Changing an antibody Fv against 4a-hydroxytetrahydrobiopterin dehydratase

The starting design is an antibody Fv lying across the strands of 4a-hydroxytetrahydrobiopterin dehydratase from Pseudomonadota. All structures and outcomes here are computed rather than measured, and real binding may differ.

Target: MAIEKLNQIEVDGWECRKLPPQLTRRFDFGSYSQTRSFLDDLADLSEAIGNYPNLHFAKEFVTVTISAADDGPLQESEVEFATQVNDLAAKYS

Starting design: VH: EVQLVQSGAEVKKPGESLKISCKGSGYTDIFYGFGWVRQMPGKGLEWMGIIFIFWDFIRYSPSFQGQVTISADKSITTAYLQWSSLKASDTAMYYCARTDEELPFTLQYWGQGTLVTVSS VL: DIVMTQTPLSSPVTLGQPASISCRSSQSLDYIDEGNLLSWLQQRPGQPPRLLIYKASNRFSGVPDRFSGSGAGTDFTLKISRVEAEDVGVYYCMQDLQIPLTFGGGTKVEIK

Structure prediction before any mutation:
Amino acid sequence: MAIEKLNQIEVDGWECRKLPPQLTRRFDFGSYSQTRSFLDDLADLSEAIGNYPNLHFAKEFVTVTISAADDGPLQESEVEFATQVNDLAAKYS
Amino acid sequence: EVQLVQSGAEVKKPGESLKISCKGSGYTDIFYGFGWVRQMPGKGLEWMGIIFIFWDFIRYSPSFQGQVTISADKSITTAYLQWSSLKASDTAMYYCARTDEELPFTLQYWGQGTLVTVSS
Amino acid sequence: DIVMTQTPLSSPVTLGQPASISCRSSQSLDYIDEGNLLSWLQQRPGQPPRLLIYKASNRFSGVPDRFSGSGAGTDFTLKISRVEAEDVGVYYCMQDLQIPLTFGGGTKVEIK
């Protein structure tokens, strides 16, 4: 049941992974300055929400991975978080 | 060529503080990380954490959060690993390793290691 | 944490013969537009580790072509086509996808 519901989750630009349940997306930026600013914005959002995604990044990209607590099923709050991250990244496109 | 030179071996008593260093050279860009890895005698490798010196970004392994402090001095491209109060169980070889702009979490270049011995 | 499981624990090999080391991860290491974030390290006796392979199959600078990596997802292999005396040591896989970075338990390659 939970695994099948995860297969139906669609958030614009995000890949939904099953084992464990995760949303992941790579964001590309035109410069180090934009990448740094996005990371700062994401830190503020994460603090406000109380969800701290796993990050993989370099000079001009950030890959964000969002999980539910204890690798449990993804909930609407994770989907909303991913959508808000899209909005943050759009500031630099 | 990237080179990492670590501070020399240390012999300490429980309860003493310690700060070991890893100085890098040969860098051509500003975006790289210094990772710290512990190897206990006869054991495998354990990732302790990473610092991106020019980004002021630090992440610890949960197993080491609150147990050590990772820091850096950007002006001399040096990363540090620090204990406020050593325990006998801290006896180990400690390696630093560096990443690069394209592979920021891949530990590519390794220092020679710093042997820390803590005995009562 | 992503758990990395290596087999075998020890691999005694005759000089000039191949060696094969397996690594399995508890989660897929396939990452969007990054490939498989799996590294192989070599630690010779008394020396620091050194990077051999990154992104599952890319040989790091200065690594002899007798070392090759393959695999995807959760199953990865390091091969040494013809083991030389200098290849004695412990080999580790490491995932560099998620914090904390985690290592396999190591595989000791030795000459029999």
């Amino acid at each position: 049941m939970a695994i099948e519901k995860l297969n139906q989750i669609e958030v614009d630009g995000w890949e939904c992974r099953k084992l464990p349940p995760q949303l992941t997306r790579r964001f590309d930026f035109g410069s180090y300055s934009q990448t740094r600013s996005f990371l700062d914005d994401l830190a503020d959002l994460s603090e406000a929400i109380g969800n701290y995604p796993n990050l993989h990044f370099a000079k001009e990209f950030v890959t964000v991975t969002i999980s539910a607590a204890d690798d449990g099923p993804l909930q609407e709050s994770e989907v909303e978080f991913a959508t808000q991250v899209n909005d943050l990244a759009a500031k630099y496109s | 060529e990237v080179q990492l030179v670590q501070s020399g071996a240390e012999v300490k008593k429980p309860g003493e503080s310690l700060k070991i260093s890893c100085k890098g050279s040969g860098y051509t860009d500003i975006f790289y990380g210094f990772g710290w890895v512990r190897q206990m005698p006869g054991k495998g490798l354990e990732w302790m954490g990473i610092i991106f010196i020019f980004w002021d970004f630090i992440r610890y392994s949960p197993s080491f959060q609150g147990q050590v402090t990772i820091s850096a001095d950007k002006s001399i491209t040096t990363a540090y690993l620090q204990w406020s109060s050593l325990k006998a169980s801290d006896t180990a070889m400690y390696y630093c390793a560096r990443t690069d702009e394209e592979l920021p979490f891949t530990l590519q270049y390794w220092g020679q290691g710093t042997l820390v011995t803590v005995s009562s | 944490d992503i758990v990395m499981t290596q087999t075998p624990l020890s691999s005694p090999v005759t000089l000039g013969q191949p060696a094969s080391i397996s690594c399995r991860s508890s989660q897929s290491l396939d990452y969007i537009d990054e490939g498989n974030l799996l590294s192989w390290l070599q630690q010779r006796p008394g020396q620091p580790p050194r990077l051999l392979i990154y992104k599952a199959s890319n040989r790091f600078s200065g690594v002899p072509d007798r070392f090759s990596g393959s695999g995807a997802g959760t199953d990865f292999t390091l091969k040494i086509s013809r083991v030389e005396a200098e290849d004695v040591g412990v080999y580790y896989c490491m995932q560099d996808l998620q914090i904390p970075l985690t290592f396999g338990g190591g595989t000791k390659v030795e000459i029999k």

Numbering is sequential along each chain. Heavy-chain Trp55 rests against a target helix, heavy-chain Phe31, Phe52, Phe57 and Phe105 surround target Phe57, and heavy-chain Glu101 pairs with target Lys59. Light-chain CDR-L1 covers neighbouring strands, while CDR-L3 meets target Asn54. This design is the first baseline.

1. With heavy-chain Trp55Ile and Thr99Ser, the predicted grip neither tightens nor loosens. The tryptophan covers target Tyr32, Thr35, Arg36 and Leu39, whereas the smaller isoleucine meets target Tyr32 and Phe57. Heavy-chain position 99 makes no lasting contact either way. The baseline stays.

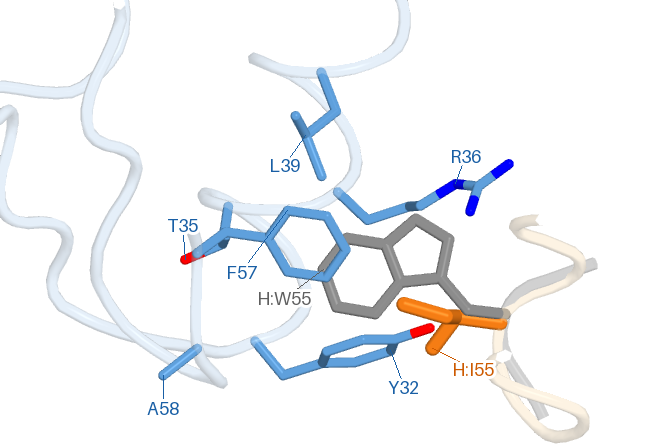
Heavy-chain Trp55Ile, old side chain gray and new orange, with target Tyr32, Arg36, Leu39 and Phe57 in blue. Throughout, dashed lines are the polar contacts of just the one model drawn; the text follows the consensus of the predictions, so the two can differ.

2. Light-chain Tyr31Asp and Asp96Ser register as a predicted regression from the baseline. The tyrosine lies against target His56 and Thr63, while light-chain Asp96 only grazes that histidine. The variant cannot be placed reliably, so a cost from trading ring for charge is only an inference. Neither change is kept.

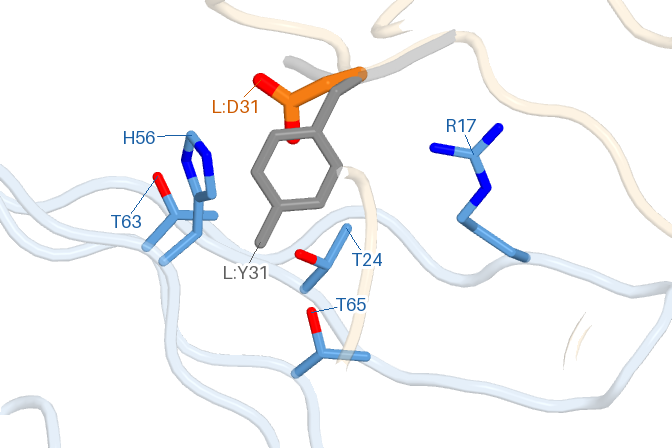
Light-chain Tyr31Asp laid onto the earlier pose, near target His56 and Thr63.

3. Light-chain Tyr31Leu and Ile32Leu seem to enhance predicted affinity. Leu31 keeps the contacts with target His56 and Thr63, suggesting that a ring is unnecessary, and Leu32 adds target Arg25 to Glu15 and Thr24. Light-chain Glu34 trades its salt bridge with target Arg26 for hydrogen bonds to target His56 and Thr63. Both changes enter the baseline.

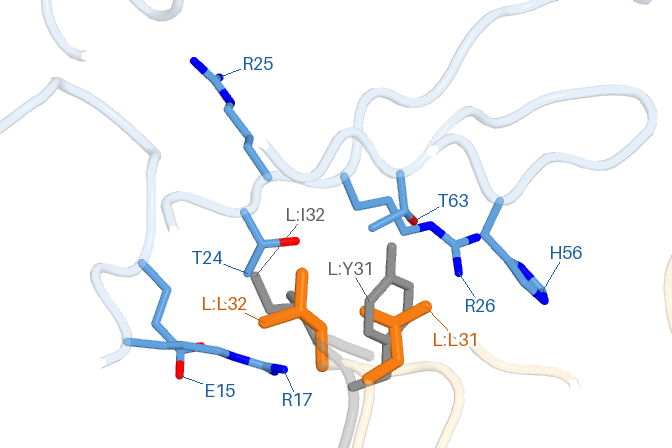
Light-chain Tyr31Leu and Ile32Leu with target Glu15, Thr24, Arg25, His56 and Thr63.

4. Checked in silico, heavy-chain Pro104Tyr with light-chain Glu34Thr looks like a wash. The tyrosine retains proline's contact with target Ala58, adds target Phe57 and hydrogen-bonds to the backbone of target Lys59. The threonine bonds to target Arg26 in place of His56 and Thr63. Gains and losses may cancel, and the baseline stands.

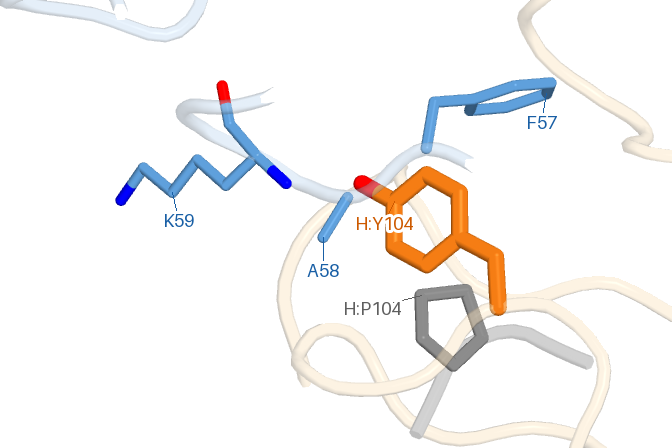
Heavy-chain Pro104Tyr beside target Phe57, Ala58 and Lys59.

5. The modelled grip of the heavy-chain Trp55Ile and Ile58Thr variant is about unchanged. Tryptophan's packing against target Leu39 and Phe57 gives way to glancing contact with target Tyr32 and Arg36, and heavy-chain position 58 stays uninvolved. New packing of heavy-chain Phe57 against target Leu55 may compensate. Neither change is adopted.

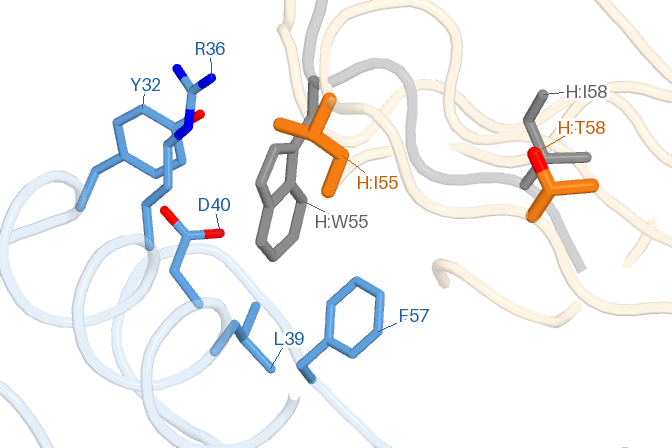
Heavy-chain Trp55Ile and Ile58Thr with target Tyr32, Arg36, Leu39 and Phe57.

6. Heavy-chain Phe54Glu with light-chain Leu32Ile registers as a large predicted improvement on the baseline. The phenylalanine brushes target Arg36 and the glutamate brushes target Tyr32, which explains little, although an acid may suit the nearby arginine. The restored isoleucine lies against target Thr24 and Arg26, with a backbone hydrogen bond to the latter. Light-chain Asp30 gains a salt bridge to target Arg17, and light-chain Gln27 a hydrogen bond to target Gln22. Both changes carry forward, their separate shares unknown.

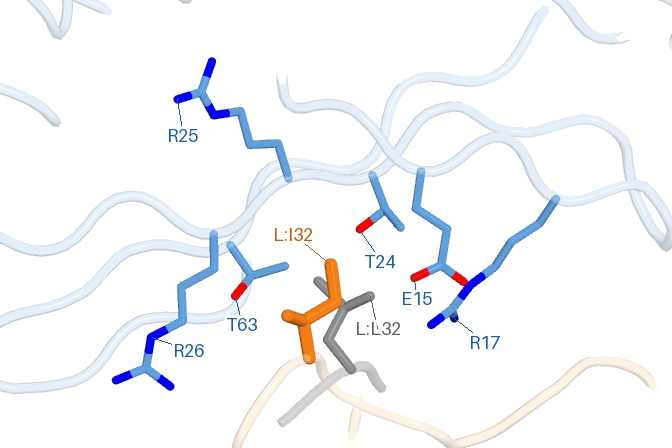
Light-chain Leu32Ile among target Glu15, Thr24, Arg25 and Arg26.

7. Light-chain Gln27Trp and Asp96His seem to diminish predicted affinity sharply. Tryptophan still meets target Pro20 but lacks glutamine's hydrogen bond to target Gln22, and the salt bridge to target Arg17 disappears too. Light-chain position 96 skims target His56 either way. The missing polar links may explain the fall, and the baseline holds.

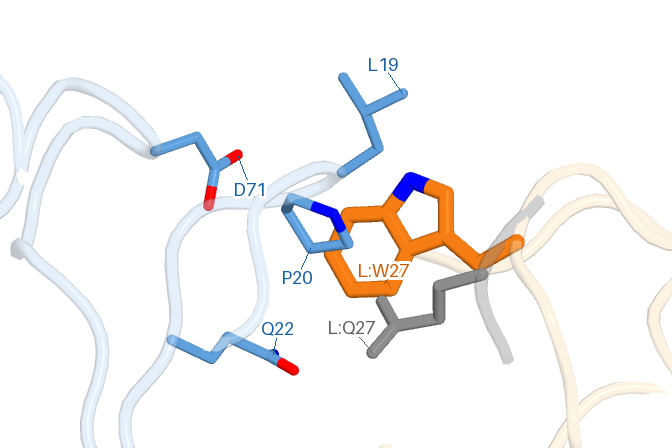
Light-chain Gln27Trp near target Leu19, Pro20 and Gln22.

8. In silico, heavy-chain Trp55Ile with light-chain Leu31Phe looks like a major downgrade. In this baseline the tryptophan hydrogen-bonds to target Tyr32 and has a backbone bond with target Arg36; isoleucine makes neither. The phenylalanine keeps leucine's partners, target His56, Phe61 and Thr63, but its bulk may shift the loop, since links to target Arg17 and Gln22 break. Both changes are dropped.

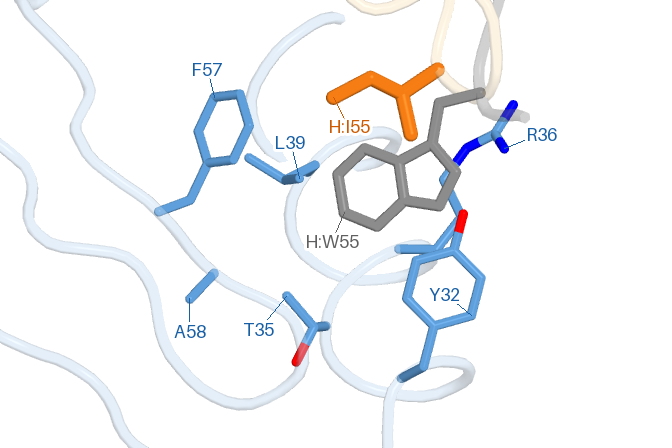
Heavy-chain Trp55Ile facing target Tyr32, Arg36, Leu39 and Phe57.

9. With heavy-chain Trp55Ser and light-chain Asp30Glu, the predicted grip loosens greatly. Serine, small and polar, keeps none of tryptophan's contacts with the target helix. Glutamate preserves the backbone bond with target Arg17 but loses the salt bridge, suggesting that length matters as well as charge. The baseline remains.

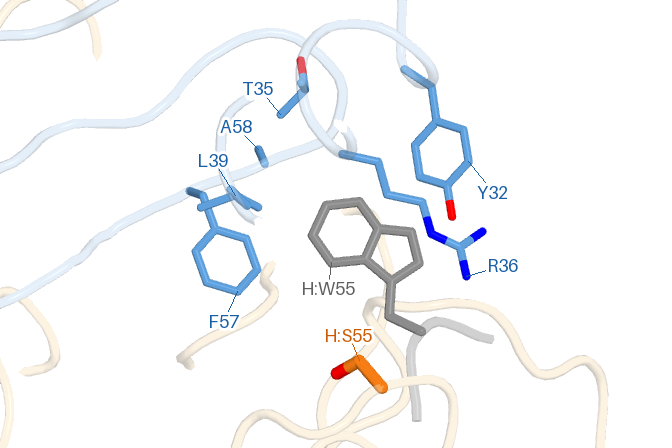
Heavy-chain Trp55Ser with target Tyr32, Thr35, Arg36 and Leu39.

10. Heavy-chain Phe105Tyr with light-chain Leu97Gln marks a steep computed regression. Tyrosine stays against target His56 and bonds to the backbone of target Leu55, but gives up target Phe57. Glutamine loses leucine's backbone bond with target His56. Added polarity apparently fails to repay these losses, and neither change is kept.

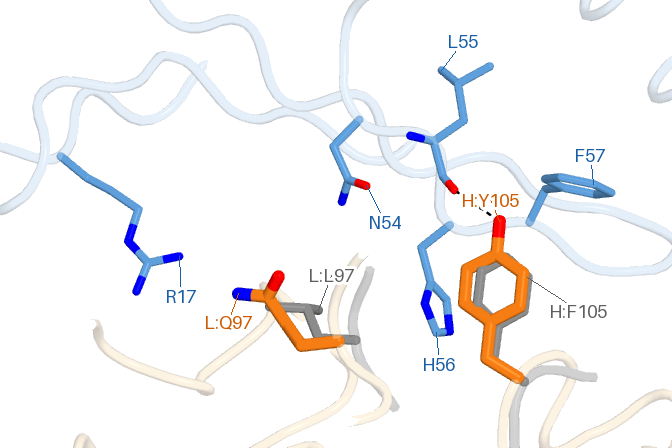
Heavy-chain Phe105Tyr and light-chain Leu97Gln around target Asn54, Leu55, His56 and Phe57.

11. Light-chain Leu31Asn and Ile99Glu are expected to diminish affinity greatly. Asparagine is close to leucine in size yet leaves target His56, Phe61 and Thr63, suggesting that this patch prefers a nonpolar partner. Glutamate makes a backbone bond with target Asn54, which isoleucine only grazes. The variant is set aside.

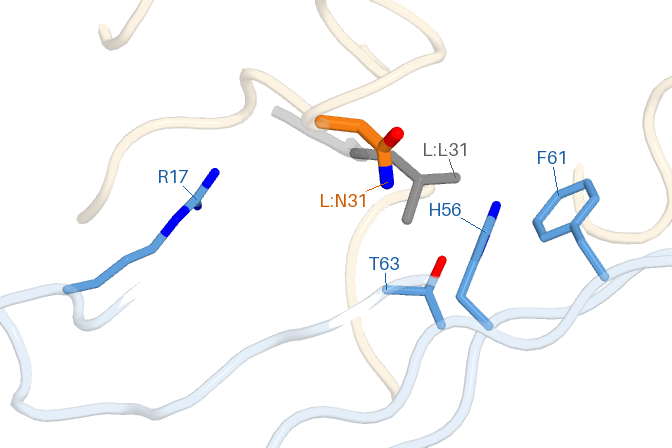
Light-chain Leu31Asn near target His56, Phe61 and Thr63.

12. Checked in silico, light-chain Ile32Leu with Glu34Ala looks like a severe downgrade. Leucine retains target Thr24 but loses both packing and a backbone bond with target Arg26. Alanine removes the salt bridge to that arginine and the contact with target Phe61. Releasing the arginine is a plausible cause, and the baseline stays.

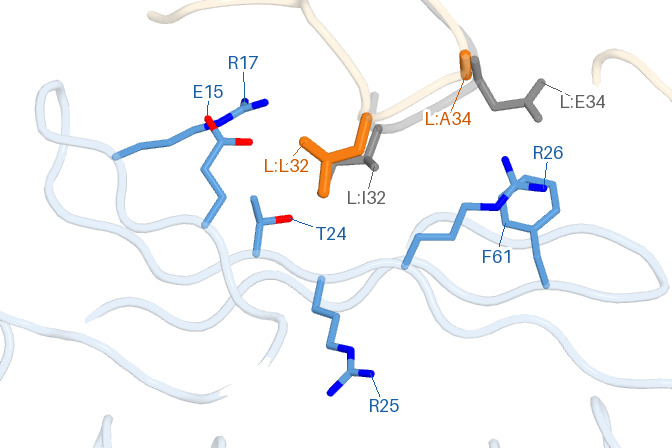
Light-chain Ile32Leu and Glu34Ala with target Thr24, Arg26 and Phe61.

13. With heavy-chain Phe31Leu and light-chain Ser28Asp, the modelled grip neither tightens nor loosens. Leucine loses target Tyr32 but still covers target Phe57 and Ala58, which may be enough. Aspartate, like serine, merely skirts target Arg17 and Leu19, forming no salt bridge. Neither change carries forward.

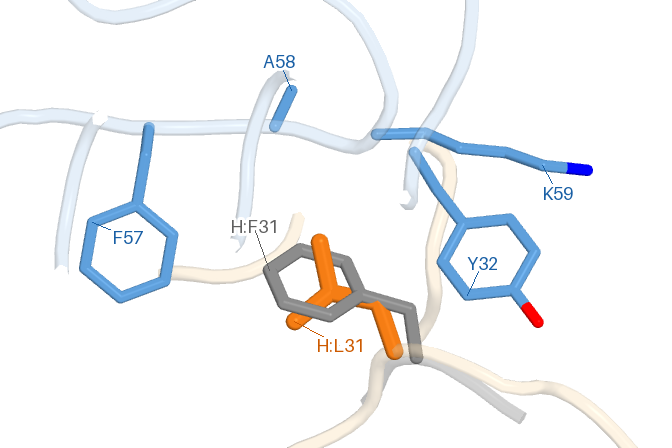
Heavy-chain Phe31Leu beside target Tyr32, Phe57 and Ala58.

14. Heavy-chain Trp55Ile with light-chain Ile32Leu registers as a predicted regression. The new isoleucine retains target Arg36 and Phe57 but loses target Tyr32 and Leu39. The leucine leaves target Arg26 for Glu15 and Arg25, and the salt bridge to target Arg17 breaks. Either change could be responsible, and both are dropped.

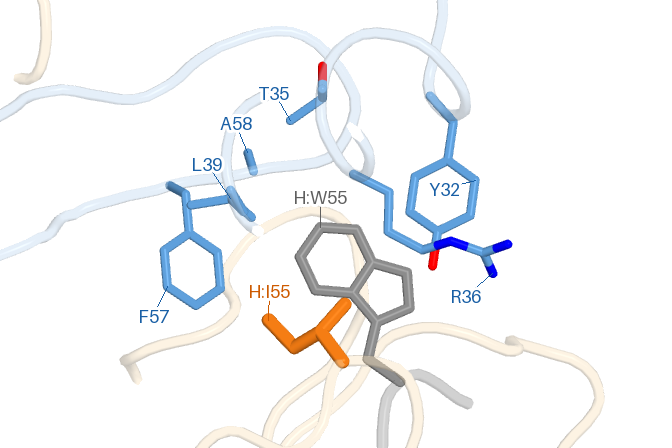
Heavy-chain Trp55Ile alongside target Tyr32, Arg36, Leu39 and Phe57.

15. Heavy-chain Trp55Ile and Pro104Ser seem to diminish computed affinity. Isoleucine again forfeits tryptophan's hydrogen bonds, while serine exchanges packing against target Ala58 for faint contact with target His56 and Phe57. Heavy-chain Glu101 loses its salt bridge to target Lys59, perhaps because CDR-H3 is more flexible without proline. The baseline stands.

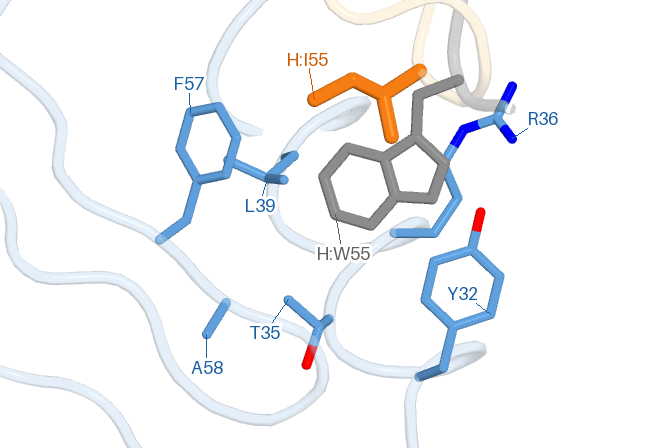
Heavy-chain Trp55Ile with target Tyr32, Arg36, Phe57 and Ala58.

16. Checked in silico, heavy-chain Ile30Thr with light-chain Ile99Leu looks like an upgrade. Threonine brushes target Tyr32, as isoleucine does, and also target Lys59. Light-chain position 99 only skims target Asn54 in either form. These contacts do not explain the gain. Both changes are kept.

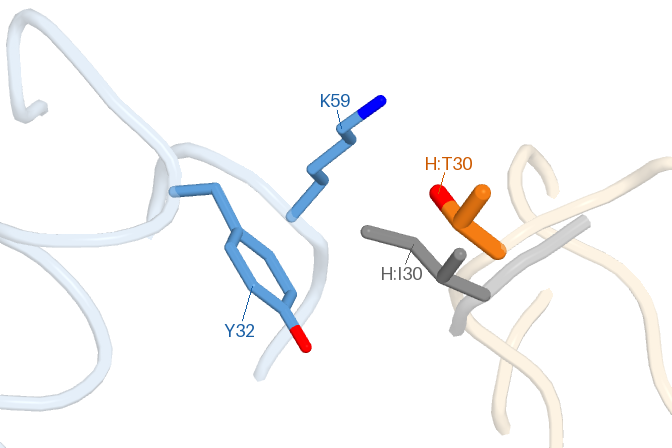
Heavy-chain Ile30Thr near target Tyr32 and Lys59.

Variant 16 is the best overall and is predicted to bind far better than the start. It carries heavy-chain Ile30Thr and Phe54Glu with light-chain Tyr31Leu and Ile99Leu.

Final design: VH: EVQLVQSGAEVKKPGESLKISCKGSGYTDTFYGFGWVRQMPGKGLEWMGIIFIEWDFIRYSPSFQGQVTISADKSITTAYLQWSSLKASDTAMYYCARTDEELPFTLQYWGQGTLVTVSS VL: DIVMTQTPLSSPVTLGQPASISCRSSQSLDLIDEGNLLSWLQQRPGQPPRLLIYKASNRFSGVPDRFSGSGAGTDFTLKISRVEAEDVGVYYCMQDLQLPLTFGGGTKVEIK

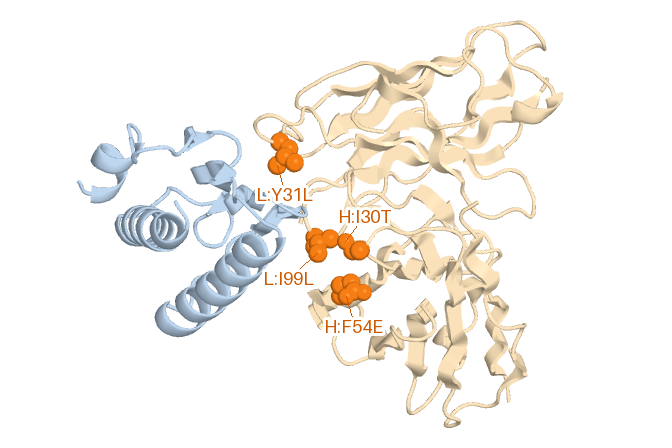
The final complex, target pale blue and binder pale orange, with side chains that differ from the start as orange spheres.

Because the changes come in pairs, what this target wants at any one position is an inference. On the heavy chain, the predictions favor nonpolar side chains around target Phe57, including the binder's Phe105, and an acid at position 101 facing target Lys59. They also favor heavy-chain Trp55 against the helix: isoleucine is tolerated early, but once the tryptophan makes its hydrogen bonds, every variant lacking it fares worse.

On the light chain, the predictions favor Leu31 on the patch formed by target His56, Phe61 and Thr63. Light-chain Ile32 and Glu34 hold target Arg26, while light-chain Asp30 and Gln27 supply polar partners for target Arg17 and Gln22. The changes to avoid appear to be polar residues at light-chain position 31, added polarity at heavy-chain 105 together with light-chain 97, and swaps, however conservative, that release the two target arginines.